# A minibinder against the loops of an MmcQ/YjbR protein

A tryptophan sits in a loop just after an arginine and a lysine, placing a broad aromatic ring beside two positive charges. It belongs to our target, an MmcQ/YjbR family DNA-binding protein from Eubacteriales.

Target sequence: MTREAVFAYAKEQFGTEPEHLWANDPGAAVLRHAGSRKWYALVMEVRRERLGLPGVGCVWVMDVKCDPALVGALRTHAGFLPAYHMNKDRWVSLLLDGAVGCAEGLQLLDMSYALAAPKLKKASRKANTDKQATEGTGNEKSNCDR

Starting minibinder, 76 residues: QRRITEDEFLRMSRPQLRRFFRENARRLGPEARAAFEAFLRALDETEDSEQDQDIKRAFYGLAQQDPDVYPLTLDQ

Here is the predicted structure of the unmutated complex.
């Protein structure tokens, strides 16, 4: 899972572009719902020591909203960390260096987008759509192969 | 004066955050000022306040990462 794949998927599937809110950190970006403007991802370049990772230099990290029941389990998987700068009970960080597979990363981005929905109607609609295929295009292979 | 804590920052309403920005603005360089203004706009643009805590945590976390860039203080 890479930073470029995240932004390409968000544009194609959700119709959203990254927004750069920190002028002193121009790489930091948020992904927001188009209508409600609610945040569903935060992408940052972070020094490895700030994340407790070995080695020198930086890595790209994405924070996504996560079902609280999944946070503890996901944090034990390679490429997942306690949420950086977000509520660690409701968000999780994933490395955008390829450690997390593209299909898994996009599923988590989809989950975060749905969890950030503005009302119970959004959650209700998501629960109804398993066989109705209203979950955007549903093409998980669109940009990850590149 | 002392640096604002995360808990204190998270307790501020949107109007209180605007006042806090005005009180700190002279100590902020142009990039930090622009970032704080963008943060306030992000709060105002969000349709409901459910996510205000998430947005505040993100801004505070990045600001606290660079305390010389963001000298966010309270009078004592």

That tryptophan is target W39, in the basic loop spanning S36 to W39. The site also includes the target's loops around W22 and H85, along with strand residues such as R32 and W91. The binder meets them with helix 3, helix 4 and the loops that follow each.

All structures and binding outcomes here are computer predictions, not laboratory measurements. Each trial adds mutations to the template, the best design so far, and is compared with it.

## Helices 3 and 4

Trial 1 makes A42P and R57E in the starting design. Binder A42, in helix 3, rests against target W39, while binder R57, in helix 4, lies against target N87. The predicted effect is strongly negative. The proline meets target L21 instead, the glutamate hydrogen-bonds to target N87, and contacts with target W22, N24 and S36 are lost. Proline cannot donate a backbone hydrogen bond, so it may distort the helix.

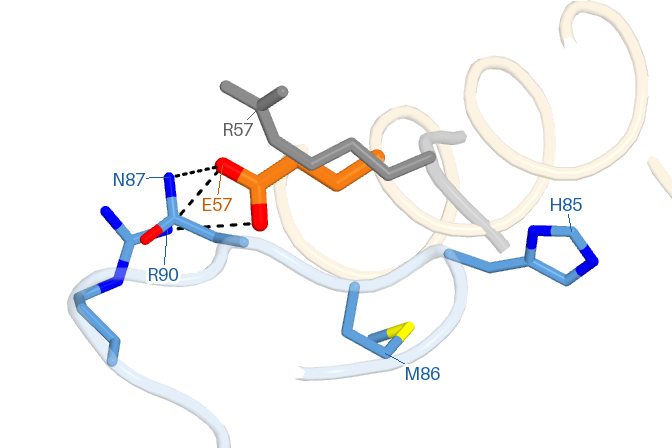
Binder R57E near target H85, M86, N87 and R90, with the old side chain gray, the new one orange and target residues blue. Dashes in these pictures mark polar contacts in a single prediction; the discussion ignores those that don't recur across predictions.

Trial 2 combines E31H, where the binder touches target A23 and N24, with R57N, beside target N87. This design is predicted to bind worse. The histidine only grazes target A23, and the asparagine only grazes target H85. Both replacements may lack the reach of the original side chains.

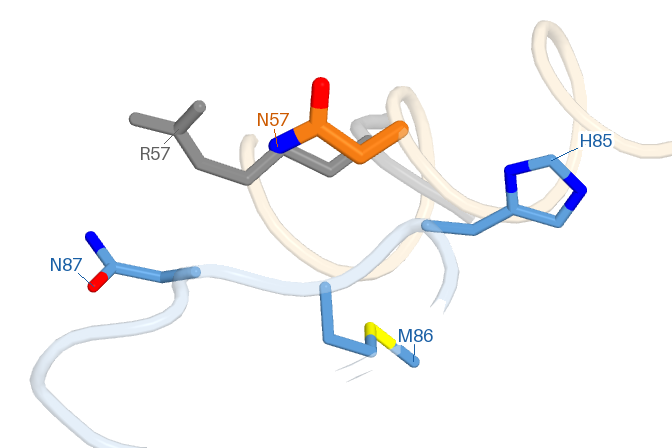
Binder R57N beside target H85, M86 and N87.

Trial 3 introduces E45R and F59M. Binder E45 forms a salt bridge with target R32 and leans on target R37, whereas binder F59 just brushes target W22. Predicted binding is much weaker, and the binder cannot be placed reliably. A positive charge beside two target arginines plausibly causes repulsion, although losing the aromatic ring may also matter.

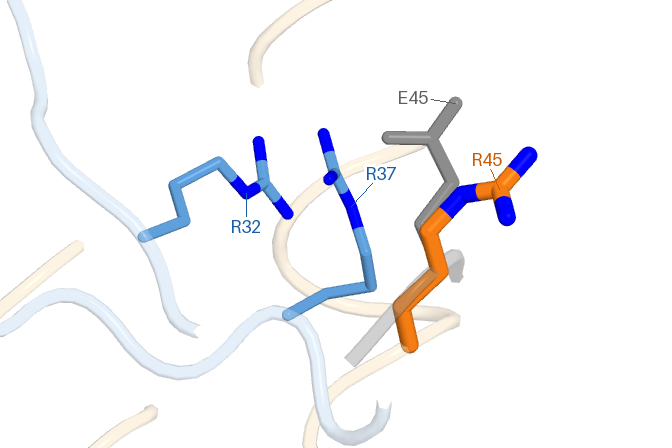
Binder E45R with target R32 and R37.

## The basic loop and its surroundings

Trial 4 makes T46Q and Y70Q, both in binder loops. The threonine touches target K38, and the tyrosine hydrogen-bonds to target N24. The pair is predicted to be beneficial, and both mutations enter the template.

Binder Q46 lies against target R37 and K38, hydrogen-bonding to the backbone of the first and to the second as well. Binder Q70 has no lasting contact, and binder E47 lets go of target S36. Glutamine is longer than threonine, and its amide both donates and accepts hydrogen bonds, which probably suits this loop. The two mutations are not tested separately, however.

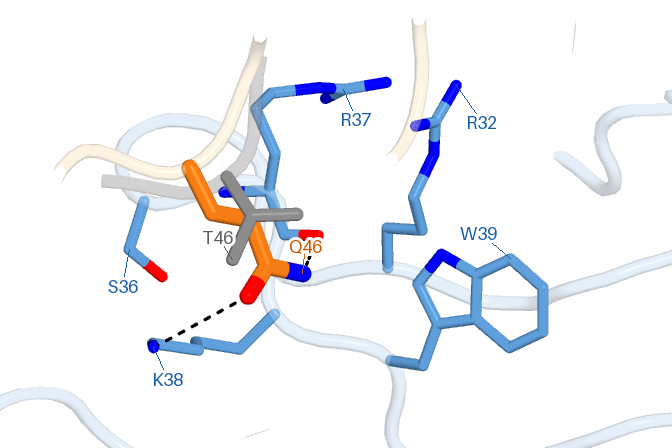
Binder T46Q with target R32 and the loop from S36 to W39.

Trial 5 tries Q51L and I55V. Binder Q51 lies along target K38 and W39 and hydrogen-bonds to the backbone of that tryptophan, which binder I55 also touches. By the model, the result is far less likely to bind. The valine still meets target W39, but the leucine keeps only target K38, and binder Q46 releases target R37. A leucine side chain cannot hydrogen-bond, so the hold on the whole loop may loosen.

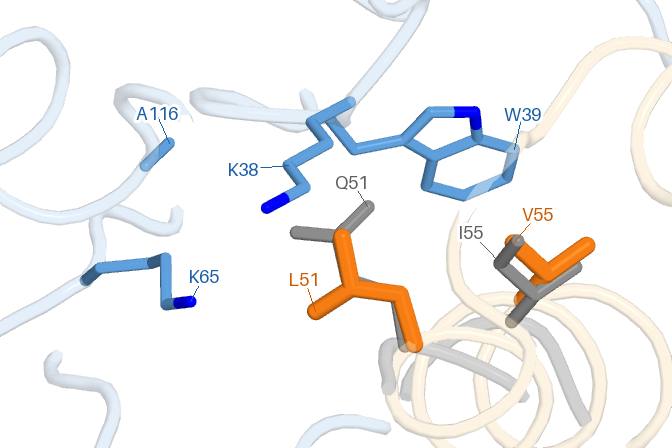
Binder Q51L and I55V near target K38, W39 and K65.

In trial 6, Q51S alters the same contact with target W39, while D54F replaces an aspartate that hydrogen-bonds to target W91. The combination is predicted to be strongly deleterious. The binder docks differently, with its serine bonding to target H85 and its phenylalanine among target W22, L42, M44 and H85. Losing two polar anchors probably permits the shift, and the new hydrophobic contacts do not appear to compensate.

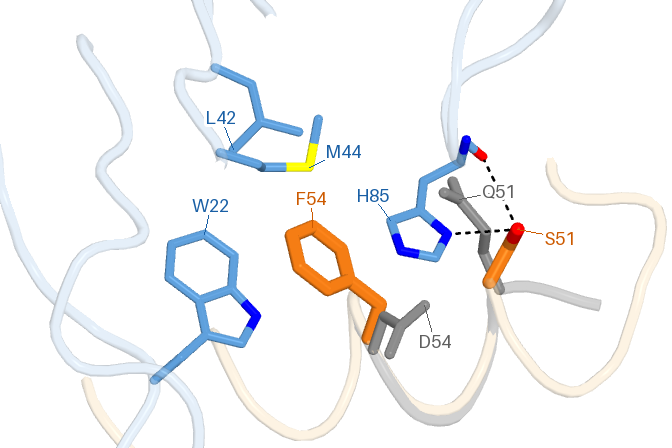
Binder D54F and Q51S near target W22, L42, M44 and H85, with the old binder laid onto the new pose.

Trial 7 pairs A42Y with F59V. In this template, binder A42 only skims target L21, R32 and W39, and binder F59 skims target W22. The design is predicted to bind far worse, and no dependable arrangement emerges. Tyrosine may be too large for the alanine's space, and the branched valine may support helix 4 poorly.

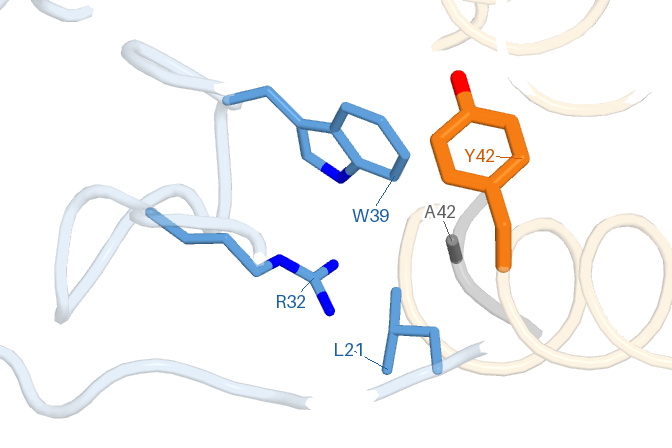
Binder A42Y among target L21, R32 and W39.

Trial 8 trims two side chains through Q46N and A58G. Binder Q46 bonds to target R37 and K38. Binder A58 sits against target W39 and M86 and shares a backbone hydrogen bond with target H85. The predicted effect is large and negative, with both new residues making only faint contact. Asparagine keeps the amide but may fall one carbon short, while glycine removes a packing methyl group and tends to loosen helices.

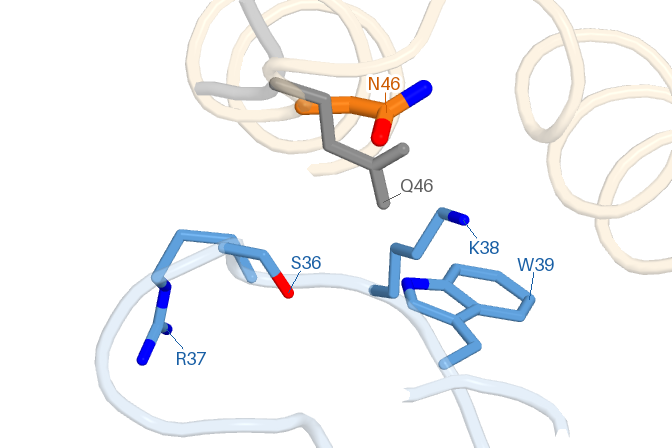
Binder Q46N beside target S36, R37, K38 and W39.

Trial 9 brings in two glutamates: Q46E, facing target R37 and K38, and R57E, where the arginine now rests on target M86 and N87. Predicted binding is far weaker. Binder E46 gains a salt bridge to target K38 but lacks the bond to the target R37 backbone, and binder E57 bonds to the target N87 backbone. Charge pairing may be a poor trade for glutamine's hydrogen-bond donor, though the lost arginine packing could also be responsible.

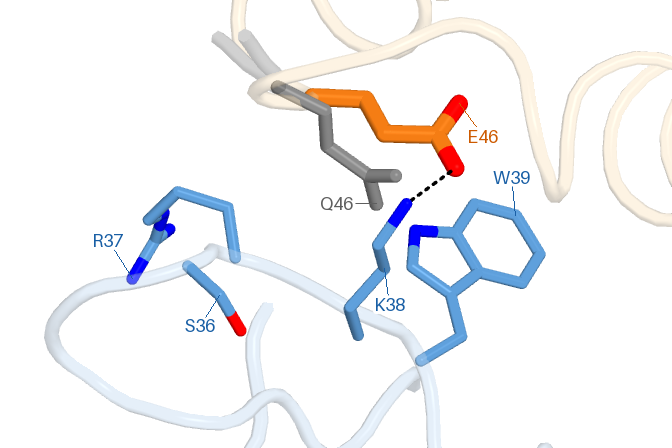
Binder Q46E beside the target loop from S36 to W39.

Trial 10 removes two charges with E45Q and E50Q, at binder residues that form salt bridges with target R32 and K38, respectively. The change is predicted to be roughly neutral, and the template stays as it is. Binder Q45 hydrogen-bonds to target R32 and still leans on target R37, while binder Q50 hardly reaches target K38. Neither salt bridge seems essential, at least while a polar partner for target R32 remains.

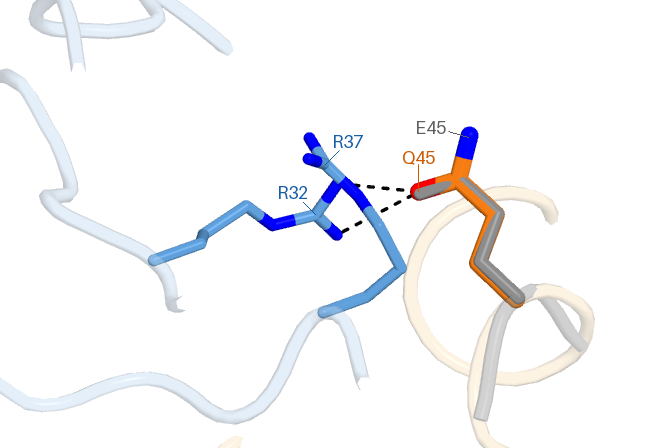
Binder E45Q with target R32 and R37.

## Around target W22

Trial 11 tests A42L and F59E. The binder's alanine lightly touches target L21, R32 and W39, and its phenylalanine lightly touches target W22. The model finds this design much less likely to bind and gives it no trustworthy placement. Leucine may crowd the interface, and glutamate may disrupt packing that the ring provides within the binder.

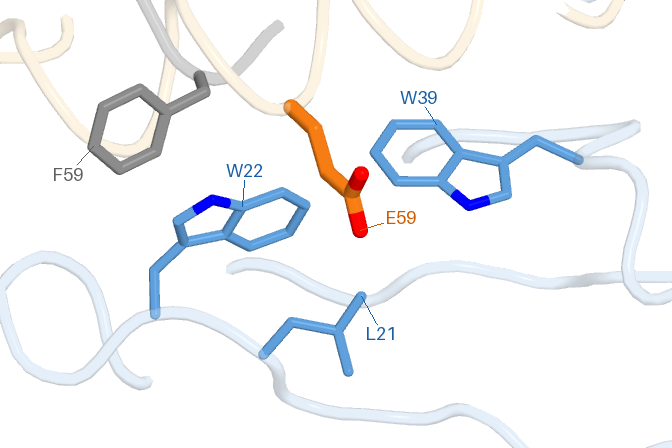
Binder F59E near target L21, W22 and W39.

Trial 12 makes A35P and F59Y. Binder A35, in helix 3, has only glancing contact with target L21 through N24, as binder F59 does with target W22. This design is predicted to bind better and becomes the template.

The proline settles against target W22, the tyrosine still only brushes it, and binder E31 leaves target A23 and N24. Proline rings often stack well on tryptophan, which may outweigh their usual cost in a helix. Tyrosine, meanwhile, preserves an aromatic ring. Either mutation could supply the gain.

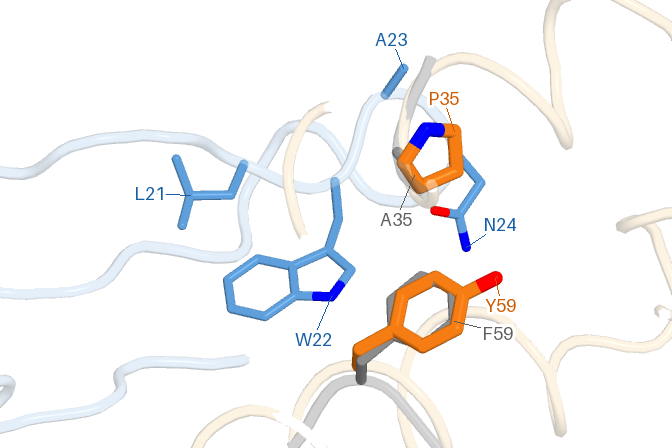
Binder A35P and F59Y with target L21, W22, A23 and N24.

Trial 13 couples Q51S with A63F. Binder Q51 holds the backbone of target W39, and binder A63 scarcely meets target W22 and N24. The mutations are predicted to be highly deleterious. The phenylalanine reaches target W22 and D25, but the serine makes little contact and binder Q46 loses its hydrogen bonds. Serine is probably too short to secure the basic loop.

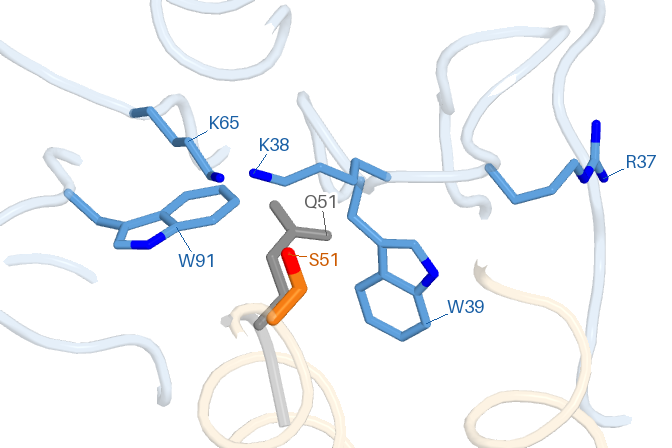
Binder Q51S near target R37, K38, W39, K65 and W91.

Trial 14 applies R57M, where the binder rests on target M86 and N87, and Y59R, at the edge of target W22. Predicted binding is much weaker, with no reliable complex to inspect. Every design that loses the ring at binder position 59 shares this outcome. That suggests a structural role, although each also carries a second mutation.

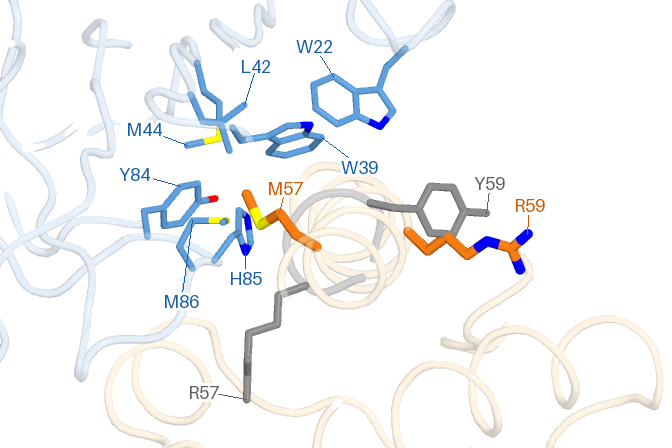
Binder R57M and Y59R with target residues including W22, W39, H85 and M86.

## Both sides of the site, target R37 and N24

Trial 15 turns two amides into acids with Q46E and Q51E. These binder glutamines hydrogen-bond to the target backbone at R37 and W39. The predicted effect is strongly negative, and the binder's position becomes uncertain. Glutamate has nearly the same shape but cannot donate a hydrogen bond to a backbone carbonyl, which may matter more here than attraction to a positive loop.

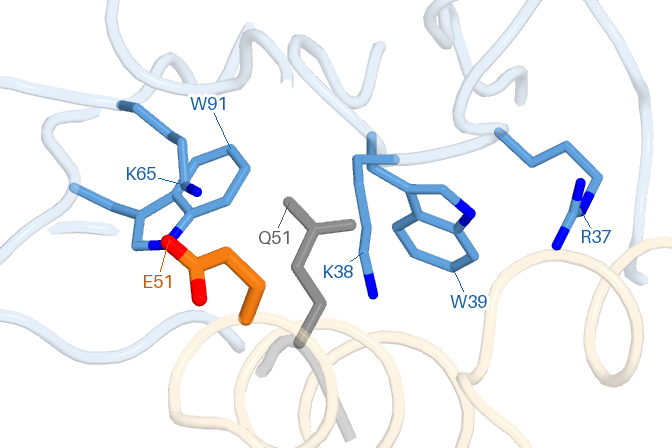
Binder Q51E near target R37, K38, W39, K65 and W91.

Trial 16 introduces E45M and D66N. Binder E45 pairs with target R32, and binder D66 hydrogen-bonds to target N24. The variant is predicted to bind much worse. The asparagine bonds to the backbone of target N24, while the methionine keeps target R37 but loses R32. Binder Q46 also slips off target R37. Given that glutamine is tolerated at binder position 45, a likely problem is leaving target R32 without its polar partner.

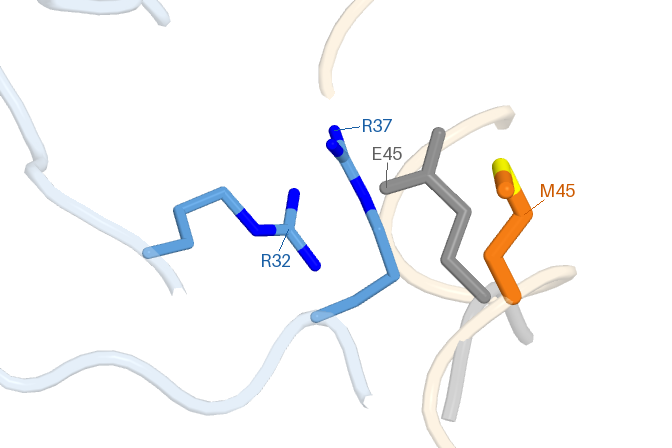
Binder E45M with target R32 and R37.

Trial 17 combines A38F, where the binder touches target L21, with V69Q, where it touches target N24. By the model, this design is far less likely to bind. The phenylalanine spreads across target L21, V30 and W39, but the new glutamine finds no steady partner and binder Q46 loses its hydrogen bonds. The larger ring may wedge the binder away from the basic loop.

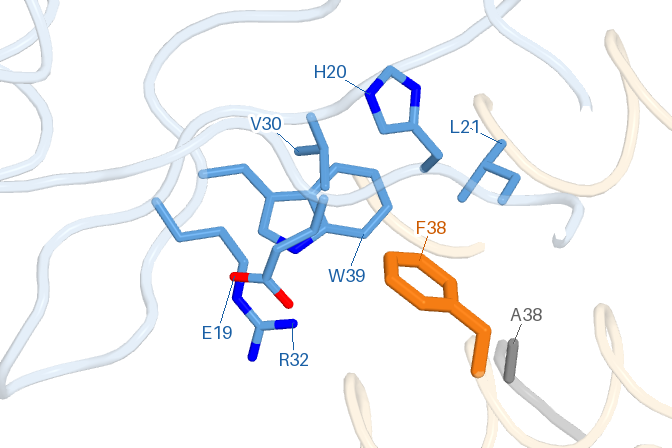
Binder A38F with target residues including L21, V30, R32 and W39.

## The whole interface

The best design is the template from trial 12, carrying A35P, T46Q, F59Y and Y70Q. It is predicted to bind far better than the starting design, and its interface is modelled with confidence.

Final sequence: QRRITEDEFLRMSRPQLRRFFRENARRLGPEARAPFEAFLRALDEQEDSEQDQDIKRAYYGLAQQDPDVQPLTLDQ

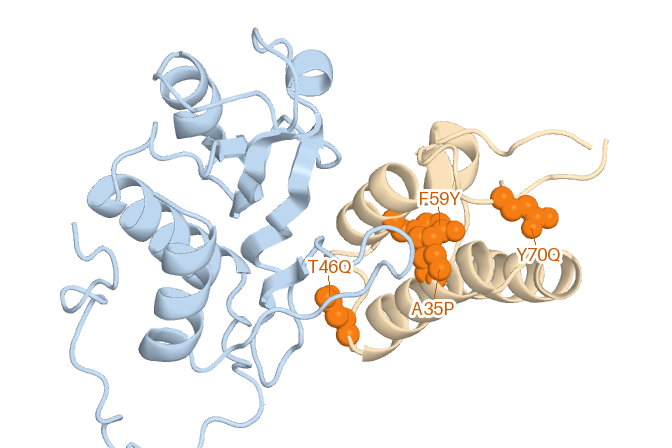
The final complex, with the target pale blue, the binder pale orange and side chains that differ from the start as orange spheres.

Because mutations come in pairs, the preferences of single positions remain inferences. At the target's basic loop, the predictions favor glutamines at binder positions 46 and 51, long enough to hydrogen-bond to the backbone of target R37 and W39. Designs with shorter or acidic residues at either position, or leucine at 51, fare worse. Binder position 45 appears to need a hydrogen-bond acceptor for target R32: glutamate or glutamine, rather than methionine or arginine.

Along the binder's helices, the predictions favor small alanines at 38, 42 and 58, and proline at 35 against target W22 together with an aromatic residue at 59. They also favor keeping binder D54 against target W91 and binder R57 against target M86 and N87. They disfavor added bulk or new charge pairs that come at the expense of hydrogen bonds to the basic loop's backbone.